# Editing a minibinder against a response regulator receiver domain-containing protein

The target was a response regulator receiver domain-containing protein from Hyphomicrobiales.

Target sequence: MKSPILIVEDDTAVRDSLRMVLEIYGYAVEVFASGEALLTYKNLGGSRCVILDVNLPGASGLETLARMHAEKIAIPAIVVSGRANRDARAQAEKLKALAFFDKPIDIDALLTTLHALGT

Starting binder sequence: SPSEEEEEARRRRRELLRELLIRLINAYLAARASGDGDEEEIEGLAEAIETVYNKYMKELKQQ

The predicted pose of the binder on its target:
């Protein structure tokens, strides 16, 4: 069983598009609509990577990442932001995010980042 | 041999379907992020994405 890529995104269209392309490239994928749902996932710490949208219902993706860090869950995180947001980028860097992308996500850049992890 | 040529052709079709899917998804996400996205264009891209994805999955299972 492959460790999944986790996608936390409340926009169904974005979530489904990311899931489809990652599955075609052979990744196992689990999807969540909120940070709260992610944090209850029992295999969270054993997962390969998480892709977190900053703009989520409830706790933001950055608040969710901070909570993961506080709970010593150290999987790589890719942060995605819907608007140019210098504060979100700076905070993602402080939280040691692997990468930060503005929306609309460049699928090629995302796949390149994930491929570098999968060696 | 014909068997090797057929296998290569299927692999190439899957590669083309992957490339097409990426282009459709990039266009779809860009159109959704734009304030002037045409609803019919966005819906057409979503339908195309699903069609290409399903065709890829069908081709994968025929292997």
């Amino acid at each position: 069983m492959k460790s999944p890529i986790l996608i936390v995104e409340d926009d169904t269209a974005v979530r489904d598009s990311l899931r489809m392309v990652l599955e075609i490239y052979g990744y196992a994928v689990e999807v969540f609509a909120s940070g709260e749902a992610l944090l209850t996932y029992k295999n969270l710490g054993g997962s390969r990577c998480v892709i977190l949208d900053v703009n989520l219902p409830g706790a933001s993706g950055l608040e969710t990442l901070a909570r993961m860090h506080a709970e010593k869950i150290a999987i790589p995180a890719i942060v995605v932001s819907g608007r140019a947001n210098r504060d979100a980028r700076a905070q993602a860097e402080k939280l040691k995010a692997l990468a930060f992308f503005d929306k609309p996500i460049d699928i090629d850049a995302l796949l390149t980042t994930l491929h570098a992890l999968g060696t | 041999s014909p068997s090797e040529e057929e296998e290569e052709a299927r692999r190439r079709r899957r590669e083309l379907l992957r490339e097409l899917l990426i282009r459709l998804i990039n266009a779809y996400l860009a159109a959704r992020a734009s304030g002037d996205g045409d609803e019919e264009e966005i819906e057409g891209l979503a339908e195309a994405i699903e069609t290409v994805y399903n065709k890829y999955m069908k081709e994968l299972k025929q292997q």

All structures and binding outcomes described here were predicted by computation, and none was measured in an assay.

## Step 1: Arg18Asn, Tyr53Phe and Tyr56Phe

In the starting binder, which served as the reference, Arg18 on the first helix lay against target Ile24 and Tyr25. On the second helix, Tyr53 and Tyr56 hydrogen-bonded to target Glu23 and the Ile24 backbone, respectively. Under the three edits, interaction was predicted to be strongly disfavoured. No reliable pose emerged. Removing both tyrosine hydroxyls may have contributed, although their effect could not be separated from that of Arg18Asn.

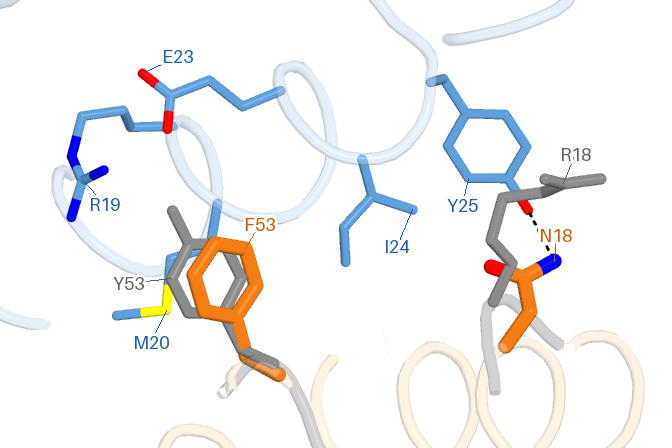
Binder edits Tyr53Phe and Arg18Asn near target Met20, Glu23, Ile24 and Tyr25, with old side chains in gray, new ones in orange and target residues in blue. These views use one predicted model apiece and draw its polar contacts as dashes; the text counts only contacts that most of the models share.

## Step 2: Arg18Ala, Glu19Arg and Asn26Leu

On the binder's first helix, Arg18 touched target Ile24 and Tyr25, Glu19 had no stable partner, and Asn26 hydrogen-bonded to the target Ile107 backbone. According to the prediction, the variant bound far worse than the reference. Ala18 only grazed target Ile24, and Leu26 met target Ile107 without the hydrogen bond. Binder Ile22 and Ile25 also lost that isoleucine, suggesting that the helix had shifted.

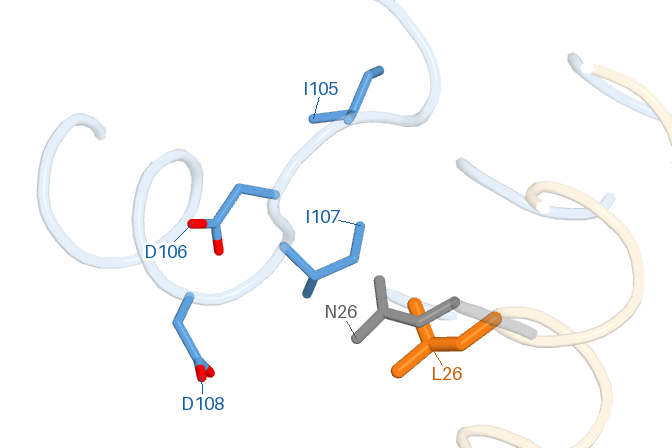
Binder edit Asn26Leu beside target Ile105, Asp106, Ile107 and Asp108.

## Step 3: Asn26Asp, Ala33Val and Tyr53Asp

Binder Asn26 bonded to the target Ile107 backbone, Ala33 rested on target Pro104, and Tyr53 contacted target Met20, Glu23 and Ile24. With these edits, computed affinity decreased sharply relative to the reference. The binder could not be placed with confidence. Both new carboxylates would have lain near acidic target residues, making repulsion a possible cause.

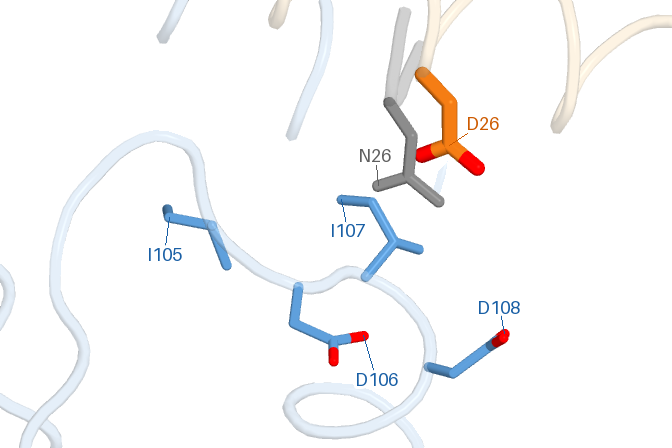
Binder edit Asn26Asp with target residues Ile105 to Asp108.

## Step 4: Ile25Asn

Ile25, on the binder's first helix, sat against target Ser17 and Ile107. The prediction classed the asparagine variant as strongly affinity-lowering. It yielded no dependable pose. Because this edit came alone, it implied that the site needed a nonpolar side chain, probably because a buried amide gives up water without necessarily finding new hydrogen-bond partners.

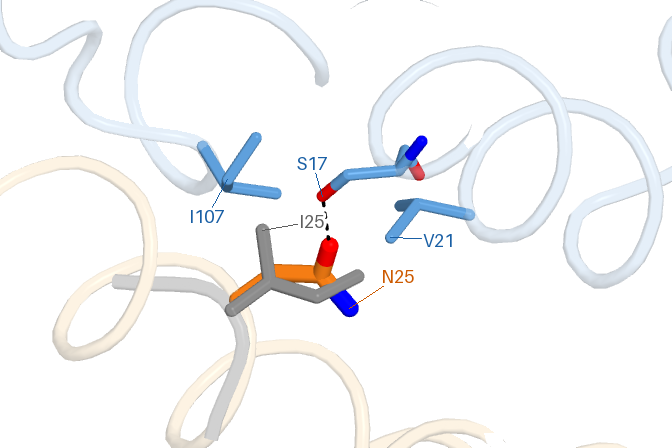
Binder edit Ile25Asn among target Ser17, Val21 and Ile107.

## Step 5: Ile25Val, Ala33Lys and Tyr53Pro

Binder Ile25 touched target Ser17 and Ile107, Ala33 touched target Pro104, and Tyr53 engaged target Met20, Glu23 and Ile24. Predicted affinity after the edits stood far below that of the reference. The modelled placement was uncertain. Proline, which lacks a backbone amide hydrogen, may have disrupted the second helix, but the step isolated no single cause.

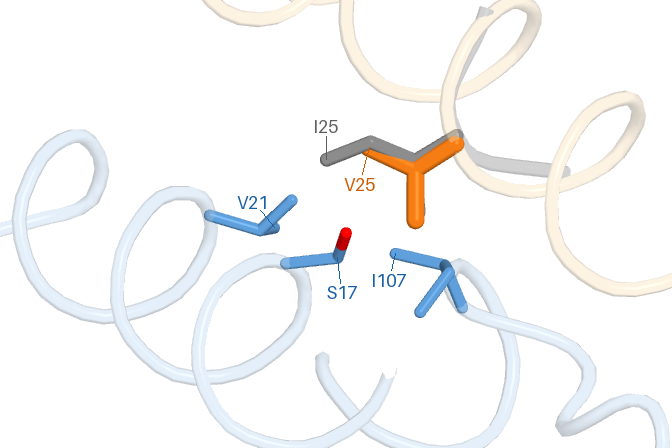
Binder edit Ile25Val with target Ser17, Val21 and Ile107.

## Step 6: Ala33Glu

Ala33, late in the binder's first helix, lay against target Pro104. Under Ala33Glu, interaction was predicted to be disfavoured. The glutamate kept that contact and reached target Lys103 without forming a salt bridge. Partly shielding its charge from water probably cost more than the extra contact returned.

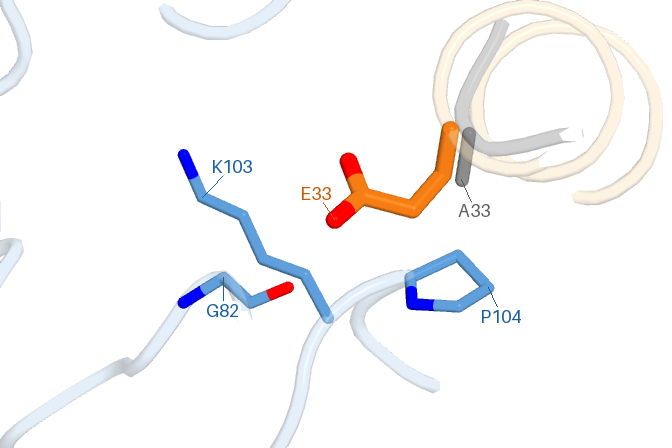
Binder edit Ala33Glu near target Gly82, Lys103 and Pro104.

## Step 7: Tyr28Glu, Leu29Pro and Met57Leu

Binder Tyr28 and Leu29 touched target Ala13 and Val14, respectively, while Met57 on the second helix made no lasting contact. The variant was predicted to bind far worse than the reference. No trustworthy pose was obtained. A proline within the main binding helix was a plausible cause, though replacing the neighbouring ring with a charge may also have mattered.

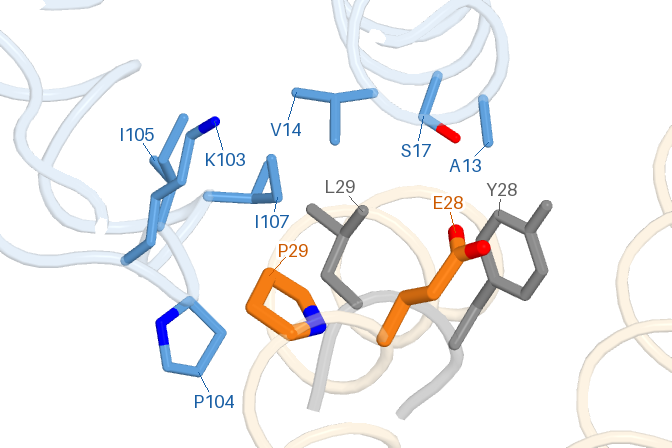
Binder edits Tyr28Glu and Leu29Pro, laid onto the earlier design's pose, near target Ala13, Val14, Ser17 and Ile107.

## Step 8: Glu19Lys

Binder Glu19 had no consistent contact with the target. With lysine there, computed affinity roughly matched that of the reference, and the edit was not kept. Lys19 found no partner either, which probably explained why reversing the charge mattered so little.

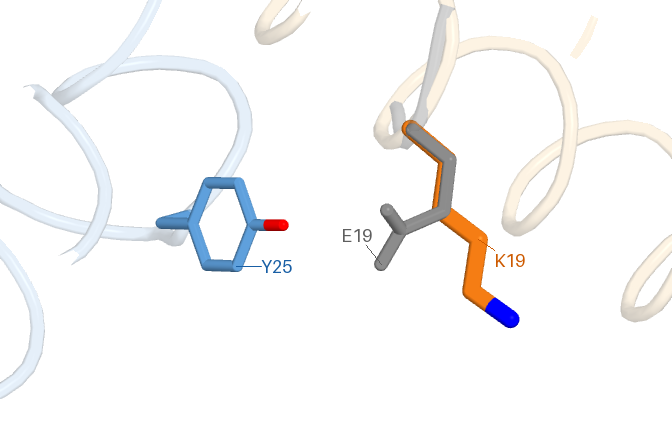
Binder edit Glu19Lys with target Tyr25.

## Step 9: Ile22Lys

Ile22, on the binder's first helix, rested against target Tyr25, Ile107 and Leu111. The prediction classed Ile22Lys as affinity-enhancing, and the variant became the reference. Lys22 retained these contacts and added a salt bridge to target Asp108. Its methylene chain apparently substituted for isoleucine on the hydrophobic patch while its amine reached the adjoining acid. Binder Ile25 and Leu29 also gained contacts with target Val21 and Ile107, respectively.

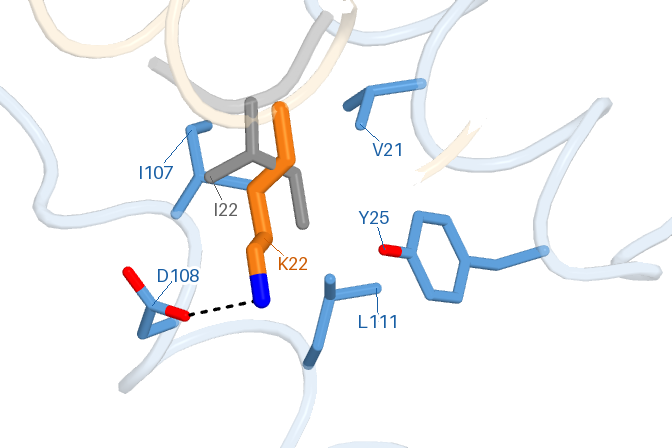
Binder edit Ile22Lys among target Tyr25, Ile107, Asp108 and Leu111.

## Step 10: Ile25Val, Ala33Ser and Tyr53Ala

Binder Ile25 now touched target Ser17, Val21 and Ile107, Ala33 met target Pro104, and Tyr53 engaged target Met20, Glu23 and Ile24. Predicted affinity after the edits stood below that of the reference. Val25 and Ser33 kept their partners, whereas Ala53 held only target Met20. Losing the tyrosine's ring and hydrogen bond seemed the likeliest cost, although it was not tested alone.

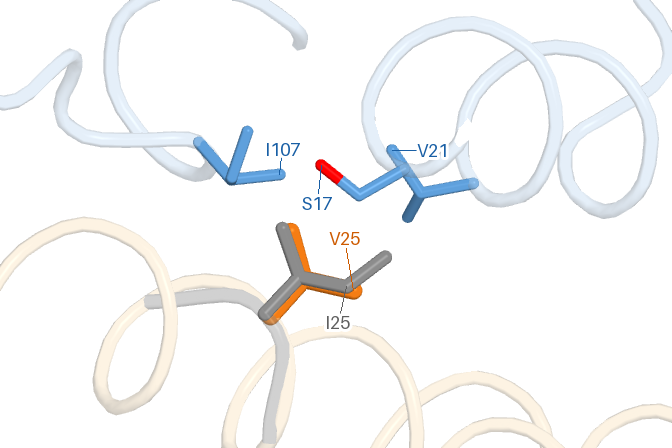
Binder edit Ile25Val facing target Ser17, Val21 and Ile107.

## Step 11: Glu19Ile

In the current reference, binder Glu19 brushed target Tyr25. Under Glu19Ile, interaction was expected to be disfavoured. The isoleucine made the same marginal contact, and binder Lys22 lost its packing against target Leu111. The effect may therefore have been indirect, since the contacts at position 19 did not explain it.

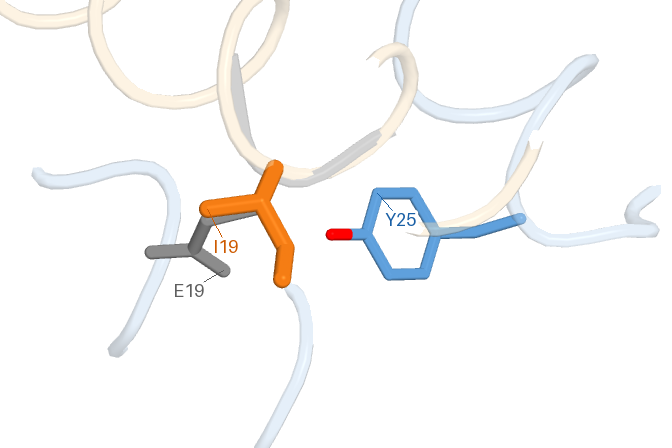
Binder edit Glu19Ile near target Tyr25.

## Step 12: Leu16Glu, Arg18Gln and Leu60Lys

Binder Arg18 lay against target Ile24 and Tyr25, while Leu16 and Leu60, one on each binder helix, had no stable target partners. According to the prediction, the variant bound better than the reference, and all three edits were carried forward. Gln18 preserved the packing and added a hydrogen bond to the target Ile24 backbone, whereas Glu16 and Lys60 remained unengaged. The new bond offered one explanation, but replacing two leucines outside the interface with charged residues may also have helped.

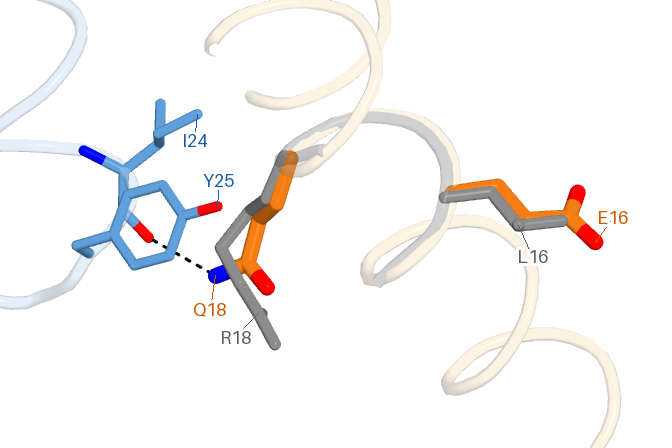
Binder edits Arg18Gln and Leu16Glu with target Ile24 and Tyr25.

## Step 13: Ala30Leu

Ala30, on the binder's first helix, only skimmed target Pro104. With leucine there, modelled affinity approximately matched that of the reference, which was retained. Leu30 touched the proline just as lightly, suggesting that its extra bulk was not directed into the interface.

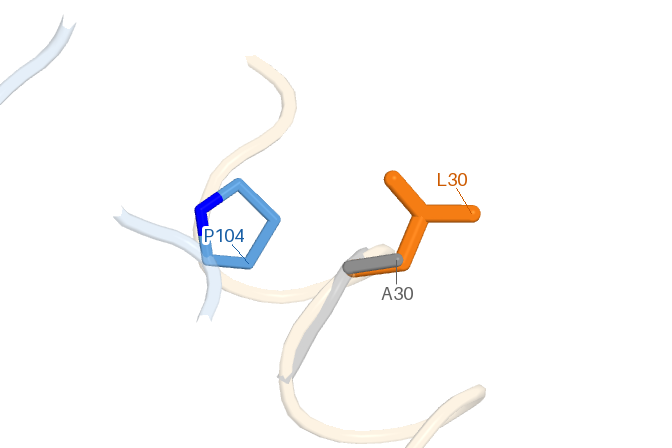
Binder edit Ala30Leu beside target Pro104.

## Step 14: Tyr28Asp

Binder Tyr28 covered target Ala13. The prediction classed the aspartate variant as affinity-lowering. Asp28 merely grazed target Ser17, and binder Arg32 lost its salt bridge to target Asp11. The short carboxylate probably could not replace the ring's packing, and it may have drawn Arg32, one helical turn away, from its partner.

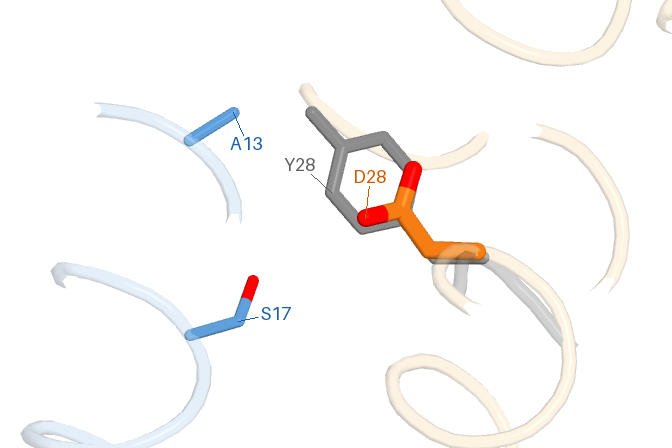
Binder edit Tyr28Asp near target Ala13 and Ser17.

## Step 15: Ile25Val

Binder Ile25 sat among target Ser17, Val21 and Ile107. Predicted affinity after this single edit stood above that of the reference, and the variant took its place. Val25 kept the same partners, and binder Tyr28 gained target Val14 and Ser17, although binder Ile49 loosened from target Met20. A smaller but still nonpolar side chain may have let the first helix settle closer. This suggested that the losses in steps 5 and 10 arose from the accompanying edits, though the backgrounds differed.

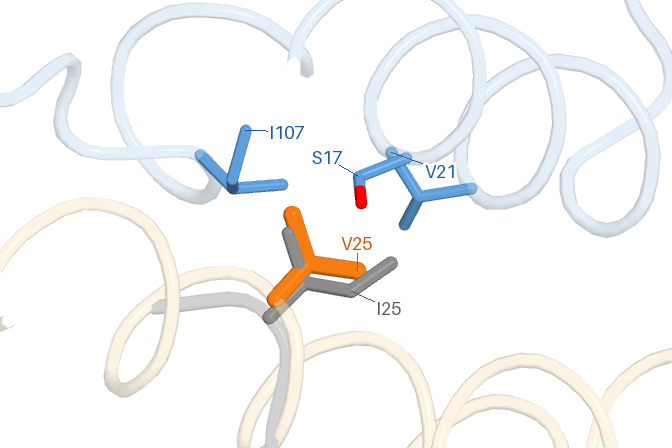
Binder edit Ile25Val amid target Ser17, Val21 and Ile107.

## Step 16: Leu21Phe, Leu29Tyr and Tyr53Phe

Binder Leu21 touched target Met20, Val21 and Ile24, Leu29 touched target Val14 and Ile107, and Tyr53 hydrogen-bonded to target Glu23. Under these edits, interaction was predicted to be strongly disfavoured. Phe21 kept its partners, Phe53 lost the hydrogen bond, and Tyr29 bonded to target Ser17 and the backbones of target Val14 and Leu18. Binder Val25, however, lost target Ser17 and Val21. The larger rings may have wedged the helices apart, outweighing the new bonds.

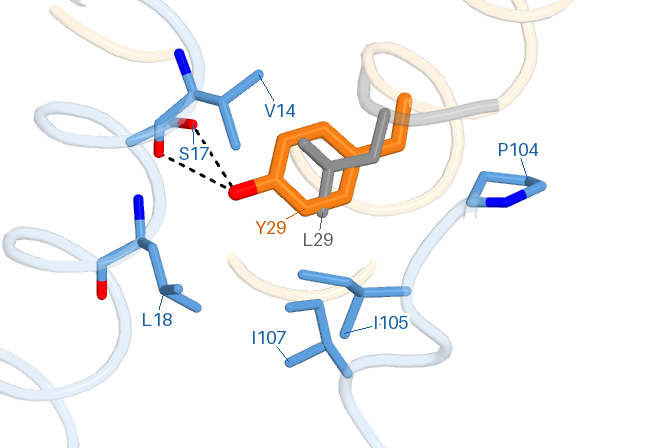
Binder edit Leu29Tyr among target Val14, Ser17, Leu18, Ile105 and Ile107.

## Step 17: Lys61Ala

Lys61, near the binder's C terminus, made no sustained contact with the target. The variant was predicted to bind much as the reference did, and it was not adopted. Ala61 was likewise unengaged, consistent with a position outside the interface. Binder Tyr28 lost its contact with target Val14 at no evident cost.

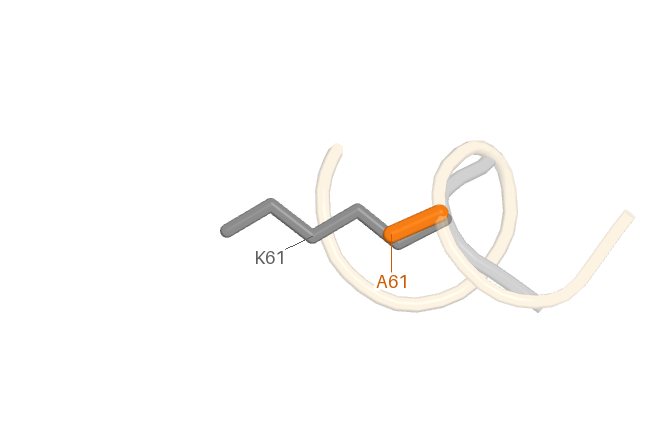
Binder edit Lys61Ala, with no target residue close enough to be drawn.

## Step 18: Leu17Arg, Arg32Asn and Ile49Trp

Binder Arg32 formed a salt bridge with target Asp11, while Leu17 brushed target Ile24 and Ile49 brushed target Ser17 and Met20. With these edits, computed affinity decreased greatly relative to the reference. Arg17 remained peripheral, Asn32 lost the bridge, and Trp49 lay against target Asp16, Ser17 and Met20. The missing charge pair, crowding by the indole, or both could have been responsible.

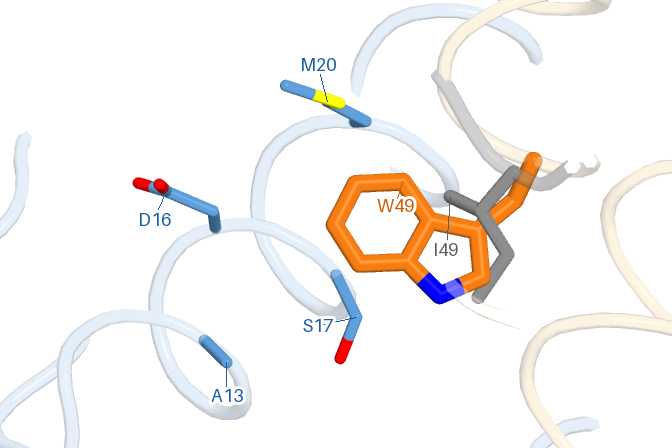
Binder edit Ile49Trp near target Ala13, Asp16, Ser17 and Met20.

## Step 19: Tyr28Met

Binder Tyr28 spanned target Ala13, Val14 and Ser17. Predicted affinity after the edit stood about level with that of the reference, so tyrosine was retained. Met28 touched only target Ala13, and binder Asn26 lost a hydrogen bond to target Asp108. Binder Leu29, Arg32 and Ala33 gained target Ile105, Val14 and Lys103, respectively, perhaps compensating. Unlike aspartate, methionine apparently supplied enough nonpolar surface for this position.

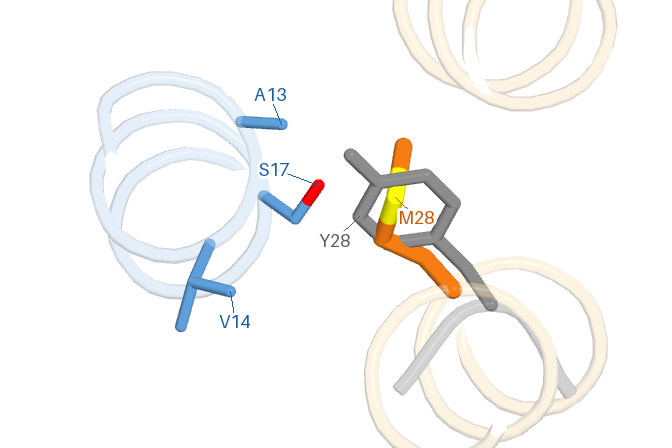
Binder edit Tyr28Met beside target Ala13, Val14 and Ser17.

## The design with Leu16Glu, Arg18Gln, Ile22Lys, Ile25Val and Leu60Lys

The best design overall was that of step 15, which also carried the edits of steps 9 and 12. It was predicted to bind far better than the starting design, with a confidently modelled interface.

Final binder sequence: SPSEEEEEARRRRREELQELLKRLVNAYLAARASGDGDEEEIEGLAEAIETVYNKYMKEKKQQ

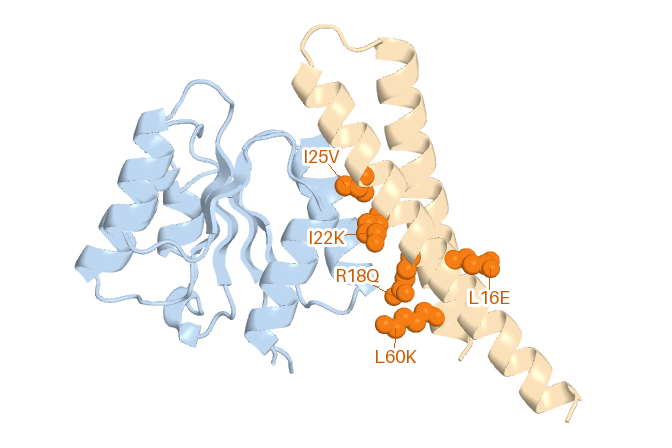
The whole final complex, with the target in pale blue, the binder in pale orange and the side chains that differ from the start as orange spheres.

## What the predictions favoured

The predictions favoured a compact nonpolar core on the binder's first helix, with Leu21, Val25 and Leu29 covering target Val14, Ser17, Met20, Val21, Ile24 and Ile107. At binder position 25, valine was preferred to isoleucine, and asparagine was strongly disfavoured. Position 28 accepted tyrosine or methionine but not aspartate, and alanine suited position 33, against target Pro104, better than glutamate did.

Around this core, the favoured binder placed polar groups where the target offered partners. Its Lys22 paired with target Asp108 while covering a hydrophobic patch, and its Arg32 paired with target Asp11. The amides of binder Gln18 and Asn26 bonded to the target backbone at Ile24 and Ile107, respectively. On the second helix, binder Tyr53 and Tyr56 combined packing with hydrogen bonds to target Glu23 and the Ile24 backbone. Of these polar positions, only 22 was edited alone.

The predictions argued against proline within either helix, bulkier rings at the core, and removal of these polar contacts, although that evidence came from combined edits. Single edits at peripheral binder positions 19, 30 and 61 brought no predicted gain. Overall, the predictions favoured side chains that added a polar partner or a closer fit while leaving the nonpolar core in place.